A binder for this site faces a chemical problem: one small surface asks for opposite things. The target, a MoaB/Mog domain-containing protein from an Asgard archaeon, offers a greasy patch, an exposed strand edge with free backbone groups, and a scatter of acidic and basic side chains around them. A good partner has to bury oil against oil, pair strand with strand, and set each charge beside its opposite.

Every structure and every binding effect described here is calculated; none has been measured.

Target sequence: MTDKNHSEHPRRAGFVVIGNEVLDGVVLDTNSNWMEPRLTALGLEMKMLVSVRDDLEEIGKALHFACENCDVVITTGGLGPTHDDMTLKAVARALGRELELDEEALRIVEKQYRKLYEEEIVKSPEITKSRKKMAILPAGAEALNNSVGGAPGVRLNHEGTTIFCLPGVPSELRFIFEESVLPWLEERISQRYHETVVEFDTNDESTFAPAIDEVMKEYPDVYVKSMPKTYGTTWTLRVWISARGEDSLELEERVEKAVRKLEEVTGIKSSRADE

Starting binder, 94 residues: MSSSYRFTREQAEELAEYLRSRSFNAEVRDDGSISVVRAPSPDRPRRRSALVATVSKEDGRYAVLFIRPGMFVSAFFPPSEFDEMVALLEKILS

Folding the sequences together gives this model.
């Protein structure tokens, strides 16, 4: 068995952030920060982020790290028309796939440059060699629509992992993510997510940490986090408790058990912050 | 500071001792995180790894950070995935 379908029930997500400017700290990685809460809300576990230089071999290594640990991998950057835009070549090389002109990707590029020309954003709708490059995809890949800029997104499968390649420009990434990535995930995620916020009548976060550790050890599928104070006037500690699983009612009960255990260990009564 | 709690000194020393038993050179830092490199072996007594990993605790999960030329990795492991975390350290520091 040399290749298998994409994950039917993805659980773990990872990012491969491509670009010298992001790795060197010249540009903040706002794209990952924007995507993470949206993926978490679907029930995905954000497992890994890899930031990597514009280098064919290093991108391939980063992709393999991510695919070995995640069911869904999202690359950002390197899909434009310039020489520094090497993501698809690196992906193809890493996965042992030929690069080929994709007719759907070409239609997207042609449509977008005509639109950008009509909007007076570019001086010509002509599909130059550098513009055509954005339609050359790894064999077996699927093009994803981009109505904001010229570079199509890309989806492909590798050994049970689904890989999405997205442009680095935030407006383009967000469009493709919302139109193509989120709906694809929503159809396939069976995992549910439940959270609650409770308040404890204490202002000492440091004495609460051992109790949190004990609860998470007993309920390893439950995450417990105290919410940091940004003001010195609060007399209560807010505690965020979340869990992932397949049954929403079971998750609600599991979270409730974790709350009761936290009350037991601390000897402090809680109240619901949203009540 | 991003997380509301970190390793206690005792927790960090316990984990560092465990990692040393797994052939790592692990030391607890002043901030409570653990630096991890591959320990020298009898065959390579002066081995120096260019790669250092940092293990910390963040939001009740282990956070592994490592940096090498051209790559920066952050990975997260809840307590139930402790063995998976150790396997990653073995792979990246080998």
């Amino acid at each position: 068995m040399t290749d298998k379908n994409h994950s039917e029930h993805p659980r773990r997500a990872g990012f491969v952030v491509i670009g010298n400017e992001v790795l060197d700290g010249v540009v903040l990685d706002t794209n990952s920060n924007w995507m993470e809460p949206r993926l978490t809300a679907l029930g995905l576990e954000m497992k890994m982020l890899v930031s990597v230089r514009d280098d064919l071999e290093e991108i391939g290594k980063a992709l393999h790290f991510a695919c070995e640990n995640c069911d869904v991998v999202i690359t950002t950057g390197g899909l434009g028309p310039t020489h520094d835009d090497m993501t698809l070549k690196a992906v193809a090389r890493a996965l042992g796939r030929e690069l080929e002109l994709d007719e759907e990707a070409l239609r997207i590029v042609e449509k977008q440059y005509r639109k950008l020309y009509e909007e007076e954003i570019v001086k010509s709708p002509e599909i130059t060699k550098s513009r055509k490059k954005m339609a050359i995809l790894p064999a077996g890949a699927e093009a994803l629509n981009n109505s904001v800029g010229g570079a199509p997104g890309v989806r492909l499968n590798h050994e049970g992992t689904t890989i999405f390649c997205l442009p680095g420009v935030p407006s383009e990434l967000r469009f493709i993510f919302e139109e193509s990535v989120l709906p694809w995930l929503e159809e396939r995620i069976s995992q549910r997510y439940h959270e609650t916020v409770v308040e404890f009548d204490t202002n000492d976060e440091s004495t609460f940490a051992p109790a949190i550790d004990e609860v998470m050890k007993e309920y390893p599928d439950v995450y417990v986090k105290s919410m940091p104070k940004t003001y010195g006037t609060t007399w209560t500690l807010r505690v965020w408790i979340s869990a992932r699983g397949e049954d929403s009612l079971e998750l609600e009960e599991r979270v409730e058990k974790a709350v009761r255990k936290l009350e037991e260990v601390t000897g402090i009564k809680s109240s619901r912050a949203d009540e | 500071m991003s997380s509301s709690y970190r390793f206690t000194r005792e927790q960090a020393e316990e984990l560092a001792e465990y990692l040393r038993s797994r052939s790592f050179n692990a030391e607890v830092r002043d901030d409570g995180s653990i630096s991890v490199v591959r320990a020298p072996s009898p065959d390579r007594p002066r081995r120096r790894s260019a790669l250092v990993a940092t293990v910390s605790k963040e939001d009740g999960r282990y956070a592994v950070l490592f940096i090498r030329p051209g790559m920066f990795v952050s990975a997260f492991f809840p307590p139930s995935e402790f063995d998976e975390m150790v396997a990653l350290l073995e792979k990246i520091l080998s």

In the starting model, the binder's strand from Gly70 to Phe76 pairs through its backbone with target residues Lys47 to Arg53. Binder Met71 sits on target Val50, Lys61, Ala62 and Phe65. Around this core, binder Glu81 and Glu84 face target Arg12, and binder Lys57 faces target Asp213. This design is the first incumbent.

### Variant 1: Met1

Is the target predicted to be bound less tightly after a mutation to leucine in place of Met1?

Result: No, about equally tightly, by prediction. The incumbent stays. Met1 lies in the binder's loose N-terminal loop and has no steady target contact, and neither does Leu1. One nonpolar side chain replaces another where little is at stake, which probably explains the tie.

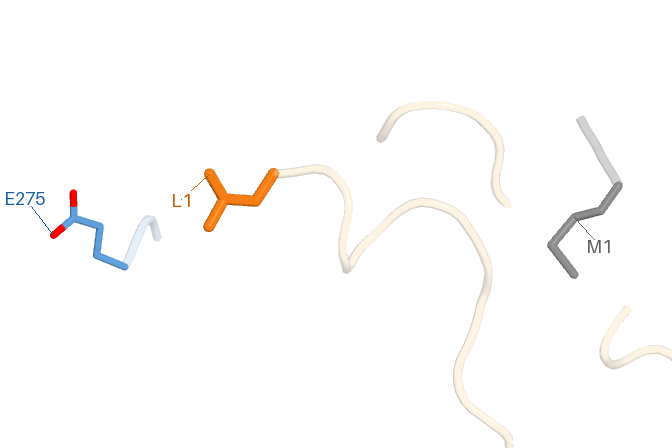
Leucine in place of binder Met1, with target Glu275 drawn; the old side chain is gray, the new one orange and the target's residues blue. The close-ups each come from a single predicted structure, whose polar contacts are dashed; the text follows the consensus of the predictions, so the two can differ.

### Variant 2: Tyr5

Would you expect phenylalanine in place of Tyr5 to destabilise the binder–target complex?

Result: No, predicted stability stays about the same, and the incumbent is kept. Tyr5, in the N-terminal loop, rests on target Ile212 and hydrogen-bonds to the backbone of target Val224. Phe5 has no hydroxyl, so that bond goes, but the ring now touches Val224 and Lys225 as well as Ile212. The added contact may offset the lost bond.

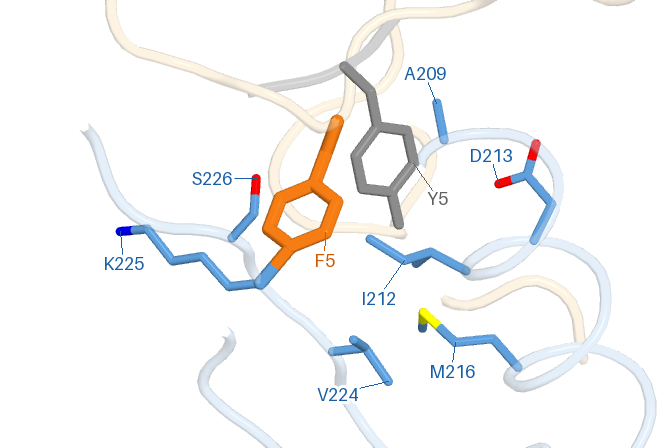
Phenylalanine in place of binder Tyr5, near target Ile212, Val224 and Lys225.

### Variant 3: Asp59, Arg61, Phe72 and Lys91

Is the variant with threonine in place of Asp59, glutamate in place of Arg61, glutamate in place of Phe72 and methionine in place of Lys91 an improvement over the incumbent?

Result: No, it is predicted to be on par, so the incumbent stays. Asp59 gives up a salt bridge with target Lys225, Arg61 its contact with target Tyr223, and Lys91 a salt bridge with target Glu68. In return, Met91 reaches target Phe65. Glu72 keeps the strand pairing with target Ser51 and touches target Leu23. The whole pose shifts, so gains and losses can't be assigned to single mutations.

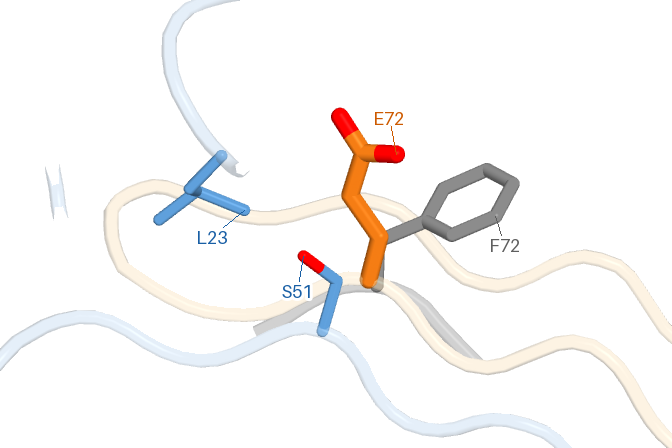
Glutamate in place of binder Phe72, near target Leu23 and Ser51.

### Variant 4: Phe77

Is the target predicted to be bound less tightly after isoleucine takes the place of Phe77?

Result: No, about equally tightly, the model predicts, and the incumbent remains. Phe77, at the end of the binding strand, lies against target Lys47; the smaller Ile77 scarcely meets it. Elsewhere, binder Arg61 gains a salt bridge with target Glu45 while binder Glu84 loses its own with target Arg12. The exchange looks roughly even.

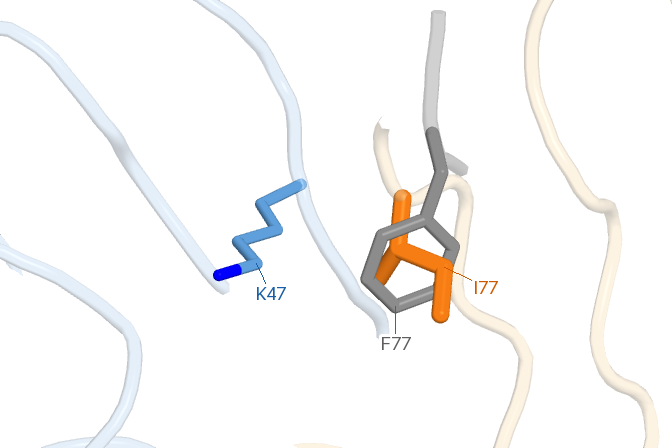
Isoleucine in place of binder Phe77, beside target Lys47.

### Variant 5: Ser4, Ile67, Ala87 and Lys91

Would you expect alanine in place of Ser4, arginine in place of Ile67, arginine in place of Ala87 and serine in place of Lys91 to destabilise the complex?

Result: No, the complex is predicted to be more stable, and this variant becomes the incumbent. The contacts don't explain why. Ser4 loses a hydrogen bond to target Ser226, and Ala4 settles on target Ala209 instead of Glu205. Lys91 loses its salt bridge with target Glu68. Neither new arginine steadily touches the target. The four mutations arrive together, so none can be credited alone.

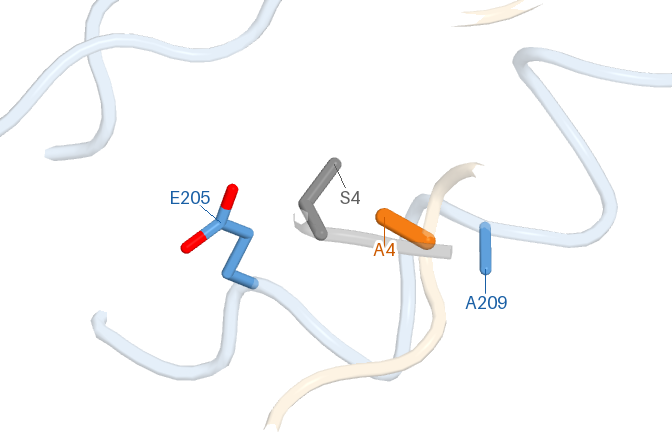
Alanine in place of binder Ser4, near target Glu205 and Ala209.

### Variant 6: Met71

Is the variant with threonine in place of Met71 an improvement over the incumbent?

Result: No, it is predicted to be a large step backward, and the incumbent stays. Met71 sits mid-interface on the binding strand, covering target Val50, Lys61 and Ala62. With Thr71 the model finds no placement it can trust. Threonine is shorter and more polar, so it probably fills this greasy spot poorly. This mutation is alone, so the predicted loss belongs to it.

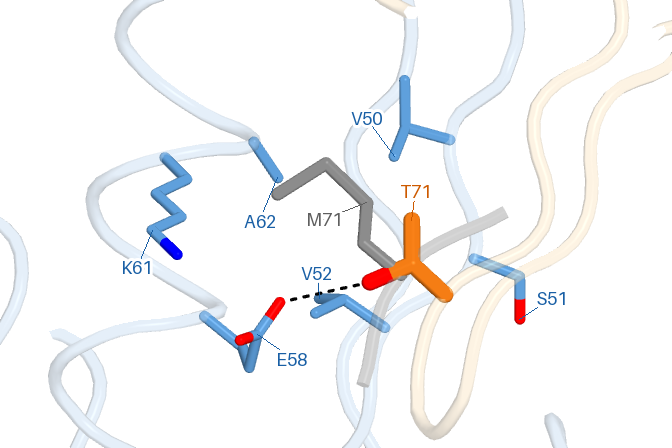
Threonine in place of binder Met71, near target Val50, Lys61 and Ala62.

### Variant 7: Asp59, Gly70, Glu81 and Glu84

Is the target predicted to be bound less tightly after glutamine in place of Asp59, isoleucine in place of Gly70, tyrosine in place of Glu81 and aspartate in place of Glu84?

Result: Yes, far less tightly, by prediction; the incumbent stays. In the incumbent, Glu81 and Glu84 both form salt bridges with target Arg12 and Lys47, and Gly70 pairs by backbone with target Arg53. The variant yields no reliable pose. Removing Glu81's negative charge beside two basic residues is a likely contributor, but the four mutations can't be separated.

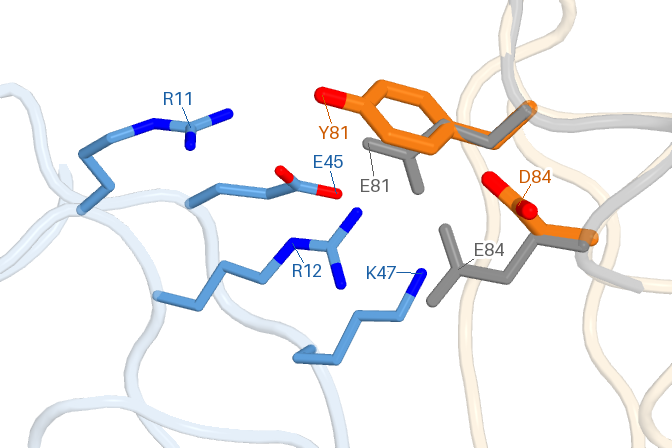
Tyrosine in place of binder Glu81 and aspartate in place of Glu84, near target Arg12, Glu45 and Lys47.

### Variant 8: Tyr5 again

Would you expect phenylalanine in place of Tyr5, now on the newer incumbent, to destabilise the complex?

Result: No, the complex is predicted to be more stable, and the variant becomes the incumbent. Tyr5 bonds here to the backbone of target Val224, Lys225 and Ser226; Phe5 keeps only its contact with target Ile212. The gains lie elsewhere as the pose shifts: binder Arg68 forms a salt bridge with target Glu58, and binder Met71 regains target Phe65. Those may outweigh the lost bonds. The same mutation made no clear difference on the starting design, so its value seems to depend on context.

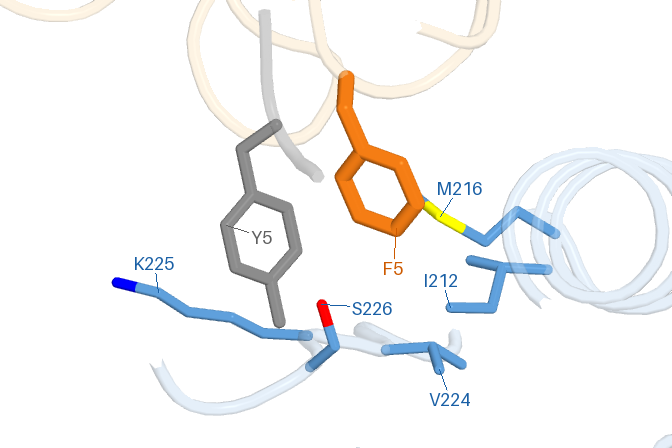
Phenylalanine in place of binder Tyr5 on the newer incumbent, near target Ile212, Val224, Lys225 and Ser226.

### Variant 9: Pro78

Is the variant with arginine in place of Pro78 an improvement over the incumbent?

Result: Yes, a predicted improvement, and it becomes the incumbent. Pro78, in the loop after the binding strand, makes only slight contact with target Glu45 and Lys47. Arg78 forms a salt bridge with Glu45. Placing a positive charge beside an acidic residue is the probable reason.

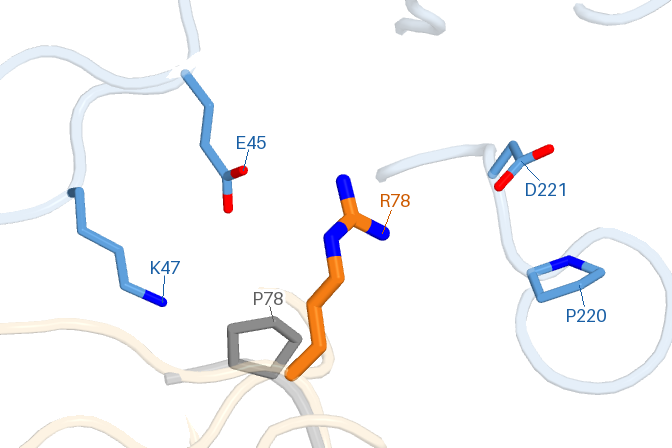
Arginine in place of binder Pro78, near target Glu45 and Lys47.

### Variant 10: Asp59, Arg68, Met71 and Phe72

Is the target predicted to be bound less tightly after tryptophan in place of Asp59, lysine in place of Arg68, glutamate in place of Met71 and histidine in place of Phe72?

Result: Yes, far less tightly, according to the prediction, and the incumbent stays. Met71 covers target Val50, Lys61, Ala62 and Phe65, while Phe72 lies on target Leu49 and Ser51. No dependable pose emerges for the variant. A charged Glu71 probably suits the nonpolar part of that patch badly, though its share of the loss is unknown.

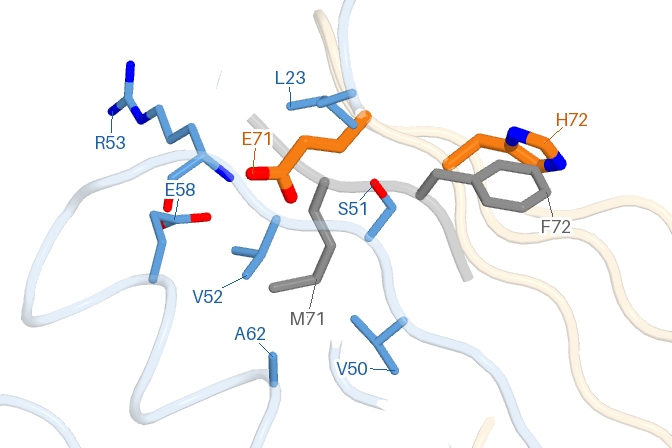
Glutamate in place of binder Met71 and histidine in place of Phe72, near target Val50, Ser51 and Ala62.

### Variant 11: Ala4, Met71, Phe72 and Phe77

Would you expect valine in place of Ala4, phenylalanine in place of Met71, leucine in place of Phe72 and tryptophan in place of Phe77 to destabilise the complex?

Result: Yes, the complex is predicted to be less stable; the incumbent stays. Yet Val4 and Phe71 touch more of the target than their predecessors. Against that, Leu72 loses the packing on target Leu49 and Ser51, binder Arg68 loses its salt bridge with target Glu58, and binder Gly70 its backbone bond with target Arg53. These losses may outweigh the added contact, but no single mutation can be blamed.

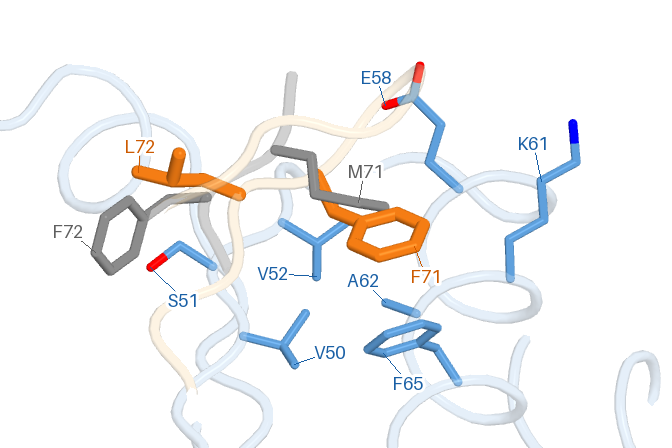
Phenylalanine in place of binder Met71 and leucine in place of Phe72, near target Val50, Ser51, Ala62 and Phe65.

### Variant 12: Phe72, Ser74, Ser91 and Ile92

Is the variant with leucine in place of Phe72, valine in place of Ser74, proline in place of Ser91 and leucine in place of Ile92 an improvement over the incumbent?

Result: No, it is a predicted step backward, and the incumbent stays. Leu72 and Val74 keep their backbone pairing and touch target Leu23 and Val26. On the last helix, Pro91 and Leu92 both lose target Phe65, and binder Arg68 again loses target Glu58. Those losses plausibly matter, but the mutations come as a set.

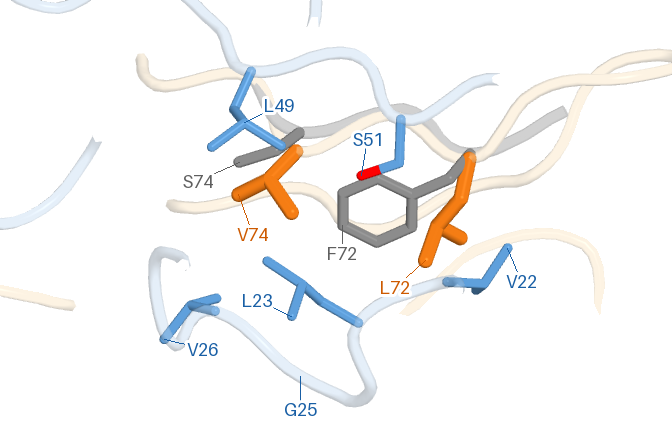
Leucine in place of binder Phe72 and valine in place of Ser74, near target Leu23, Val26, Leu49 and Ser51.

### Variant 13: Met1 again

Is the target predicted to be bound less tightly after leucine in place of Met1 on the current incumbent?

Result: No, about equally tightly, by prediction, and the incumbent stays. As on the starting design, neither side chain steadily touches the target, so little should change.

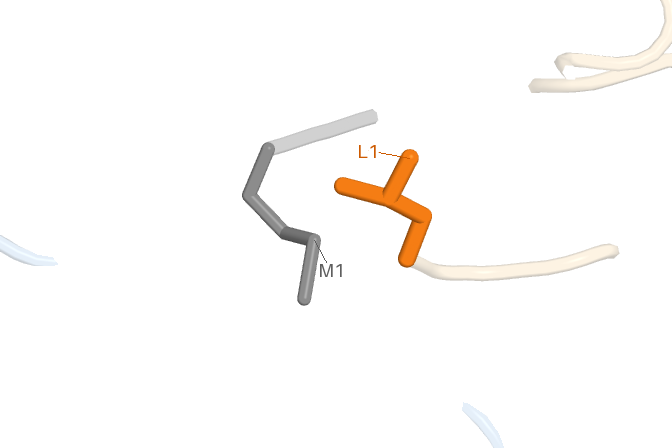
Leucine in place of binder Met1 on the current incumbent, with no target residue close enough to draw.

### Variant 14: Phe72

Would you expect tyrosine in place of Phe72 to destabilise the complex?

Result: No, predicted stability is about unchanged, and the incumbent stays. Tyr72 keeps the packing on target Leu49 and Ser51 and the backbone pairing with Ser51. Binder Arg78 exchanges its salt bridge with target Glu45 for a hydrogen bond to the backbone of target Val222. Keeping an aromatic ring probably preserves the local fit.

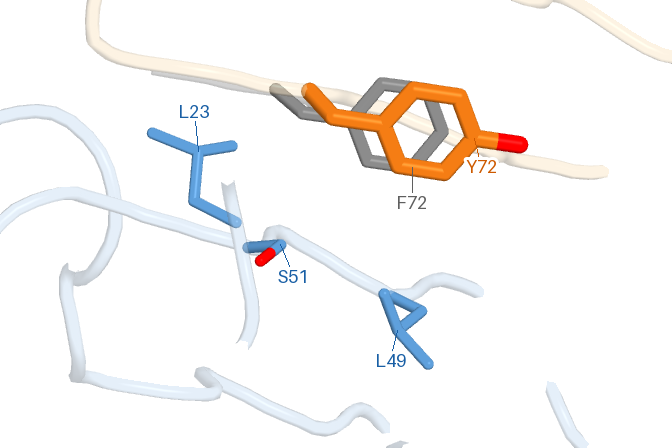
Tyrosine in place of binder Phe72, near target Leu23, Leu49 and Ser51.

### Variant 15: Asp59, Ala75, Glu81 and Leu88

Is the variant with serine in place of Asp59, leucine in place of Ala75, aspartate in place of Glu81 and tryptophan in place of Leu88 an improvement over the incumbent?

Result: No, it is a large step backward in the prediction, and the incumbent stays. Asp59 hydrogen-bonds to target Tyr223, Ala75 touches target Met48, Glu81 bridges target Arg12 and Lys47, and Leu88 lies on target Met48 and Phe65. The variant has no trustworthy pose. Bulkier side chains at 75 and 88 may crowd the interface, but the set hides which change matters.

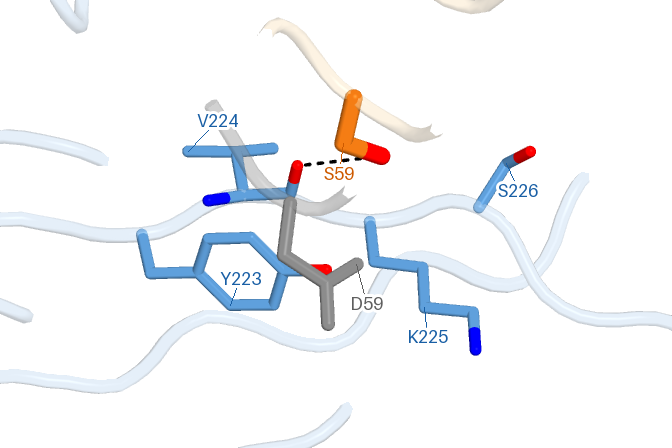
Serine in place of binder Asp59, near target Tyr223, Val224 and Lys225.

### Variant 16: Leu88

Is the target predicted to be bound less tightly after phenylalanine takes the place of Leu88?

Result: Yes, less tightly, by prediction, and the incumbent stays. Leu88, on the last helix, touches target Met48 and Phe65; Phe88 keeps only Met48. Binder Ser91 also loses target Phe65, and binder Phe72 loses target Leu49. The larger ring probably fits less well here, and this mutation stands alone.

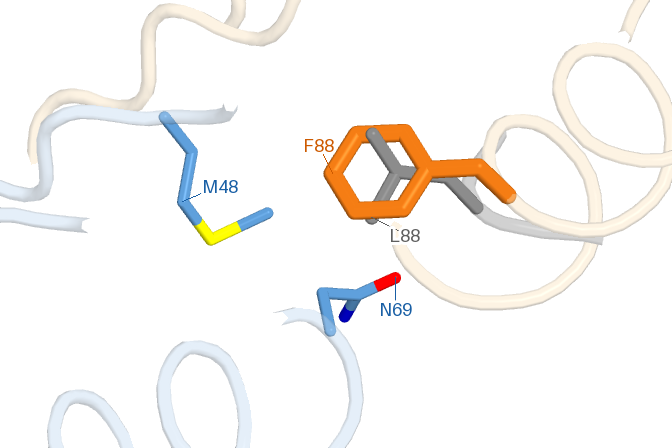
Phenylalanine in place of binder Leu88, near target Met48 and Asn69.

### The best design and what the site wants

The best design is the incumbent set by arginine in place of Pro78. It also carries Ala4, Phe5, Arg67, Arg87 and Ser91, and is predicted to bind far better than the start.

Final binder: MSSAFRFTREQAEELAEYLRSRSFNAEVRDDGSISVVRAPSPDRPRRRSALVATVSKEDGRYAVLFRRPGMFVSAFFRPSEFDEMVRLLESILS

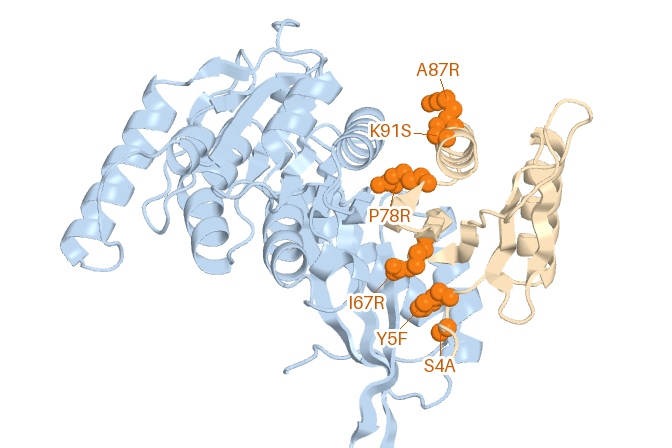
The whole final complex, with the target pale blue, the binder pale orange and the side chains that differ from the start as orange spheres.

The predictions favor a nonpolar, flexible side chain at binder position 71, against target Val50, Ala62 and Phe65. Threonine alone costs a great deal there; glutamate and phenylalanine appear only in losing sets. At 88, leucine is favored over phenylalanine, and tryptophan fares badly in company. Position 72 accepts phenylalanine or tyrosine equally; leucine and histidine occur only in sets that lose, yet glutamate sits in one that ties, so the rule there is loose.

For charge, the predictions favor a basic residue at 78 near target Glu45. Keeping glutamate at 81, facing target Arg12 and Lys47, looks prudent, since both sets that change it lose heavily. Phenylalanine at 5 helps in one context and is neutral in another. Position 1 hardly matters, and isoleucine at 77 is tolerated on the starting design. What to avoid, then, is polarity at 71, extra bulk at 88 and, more tentatively, the loss of glutamate at 81.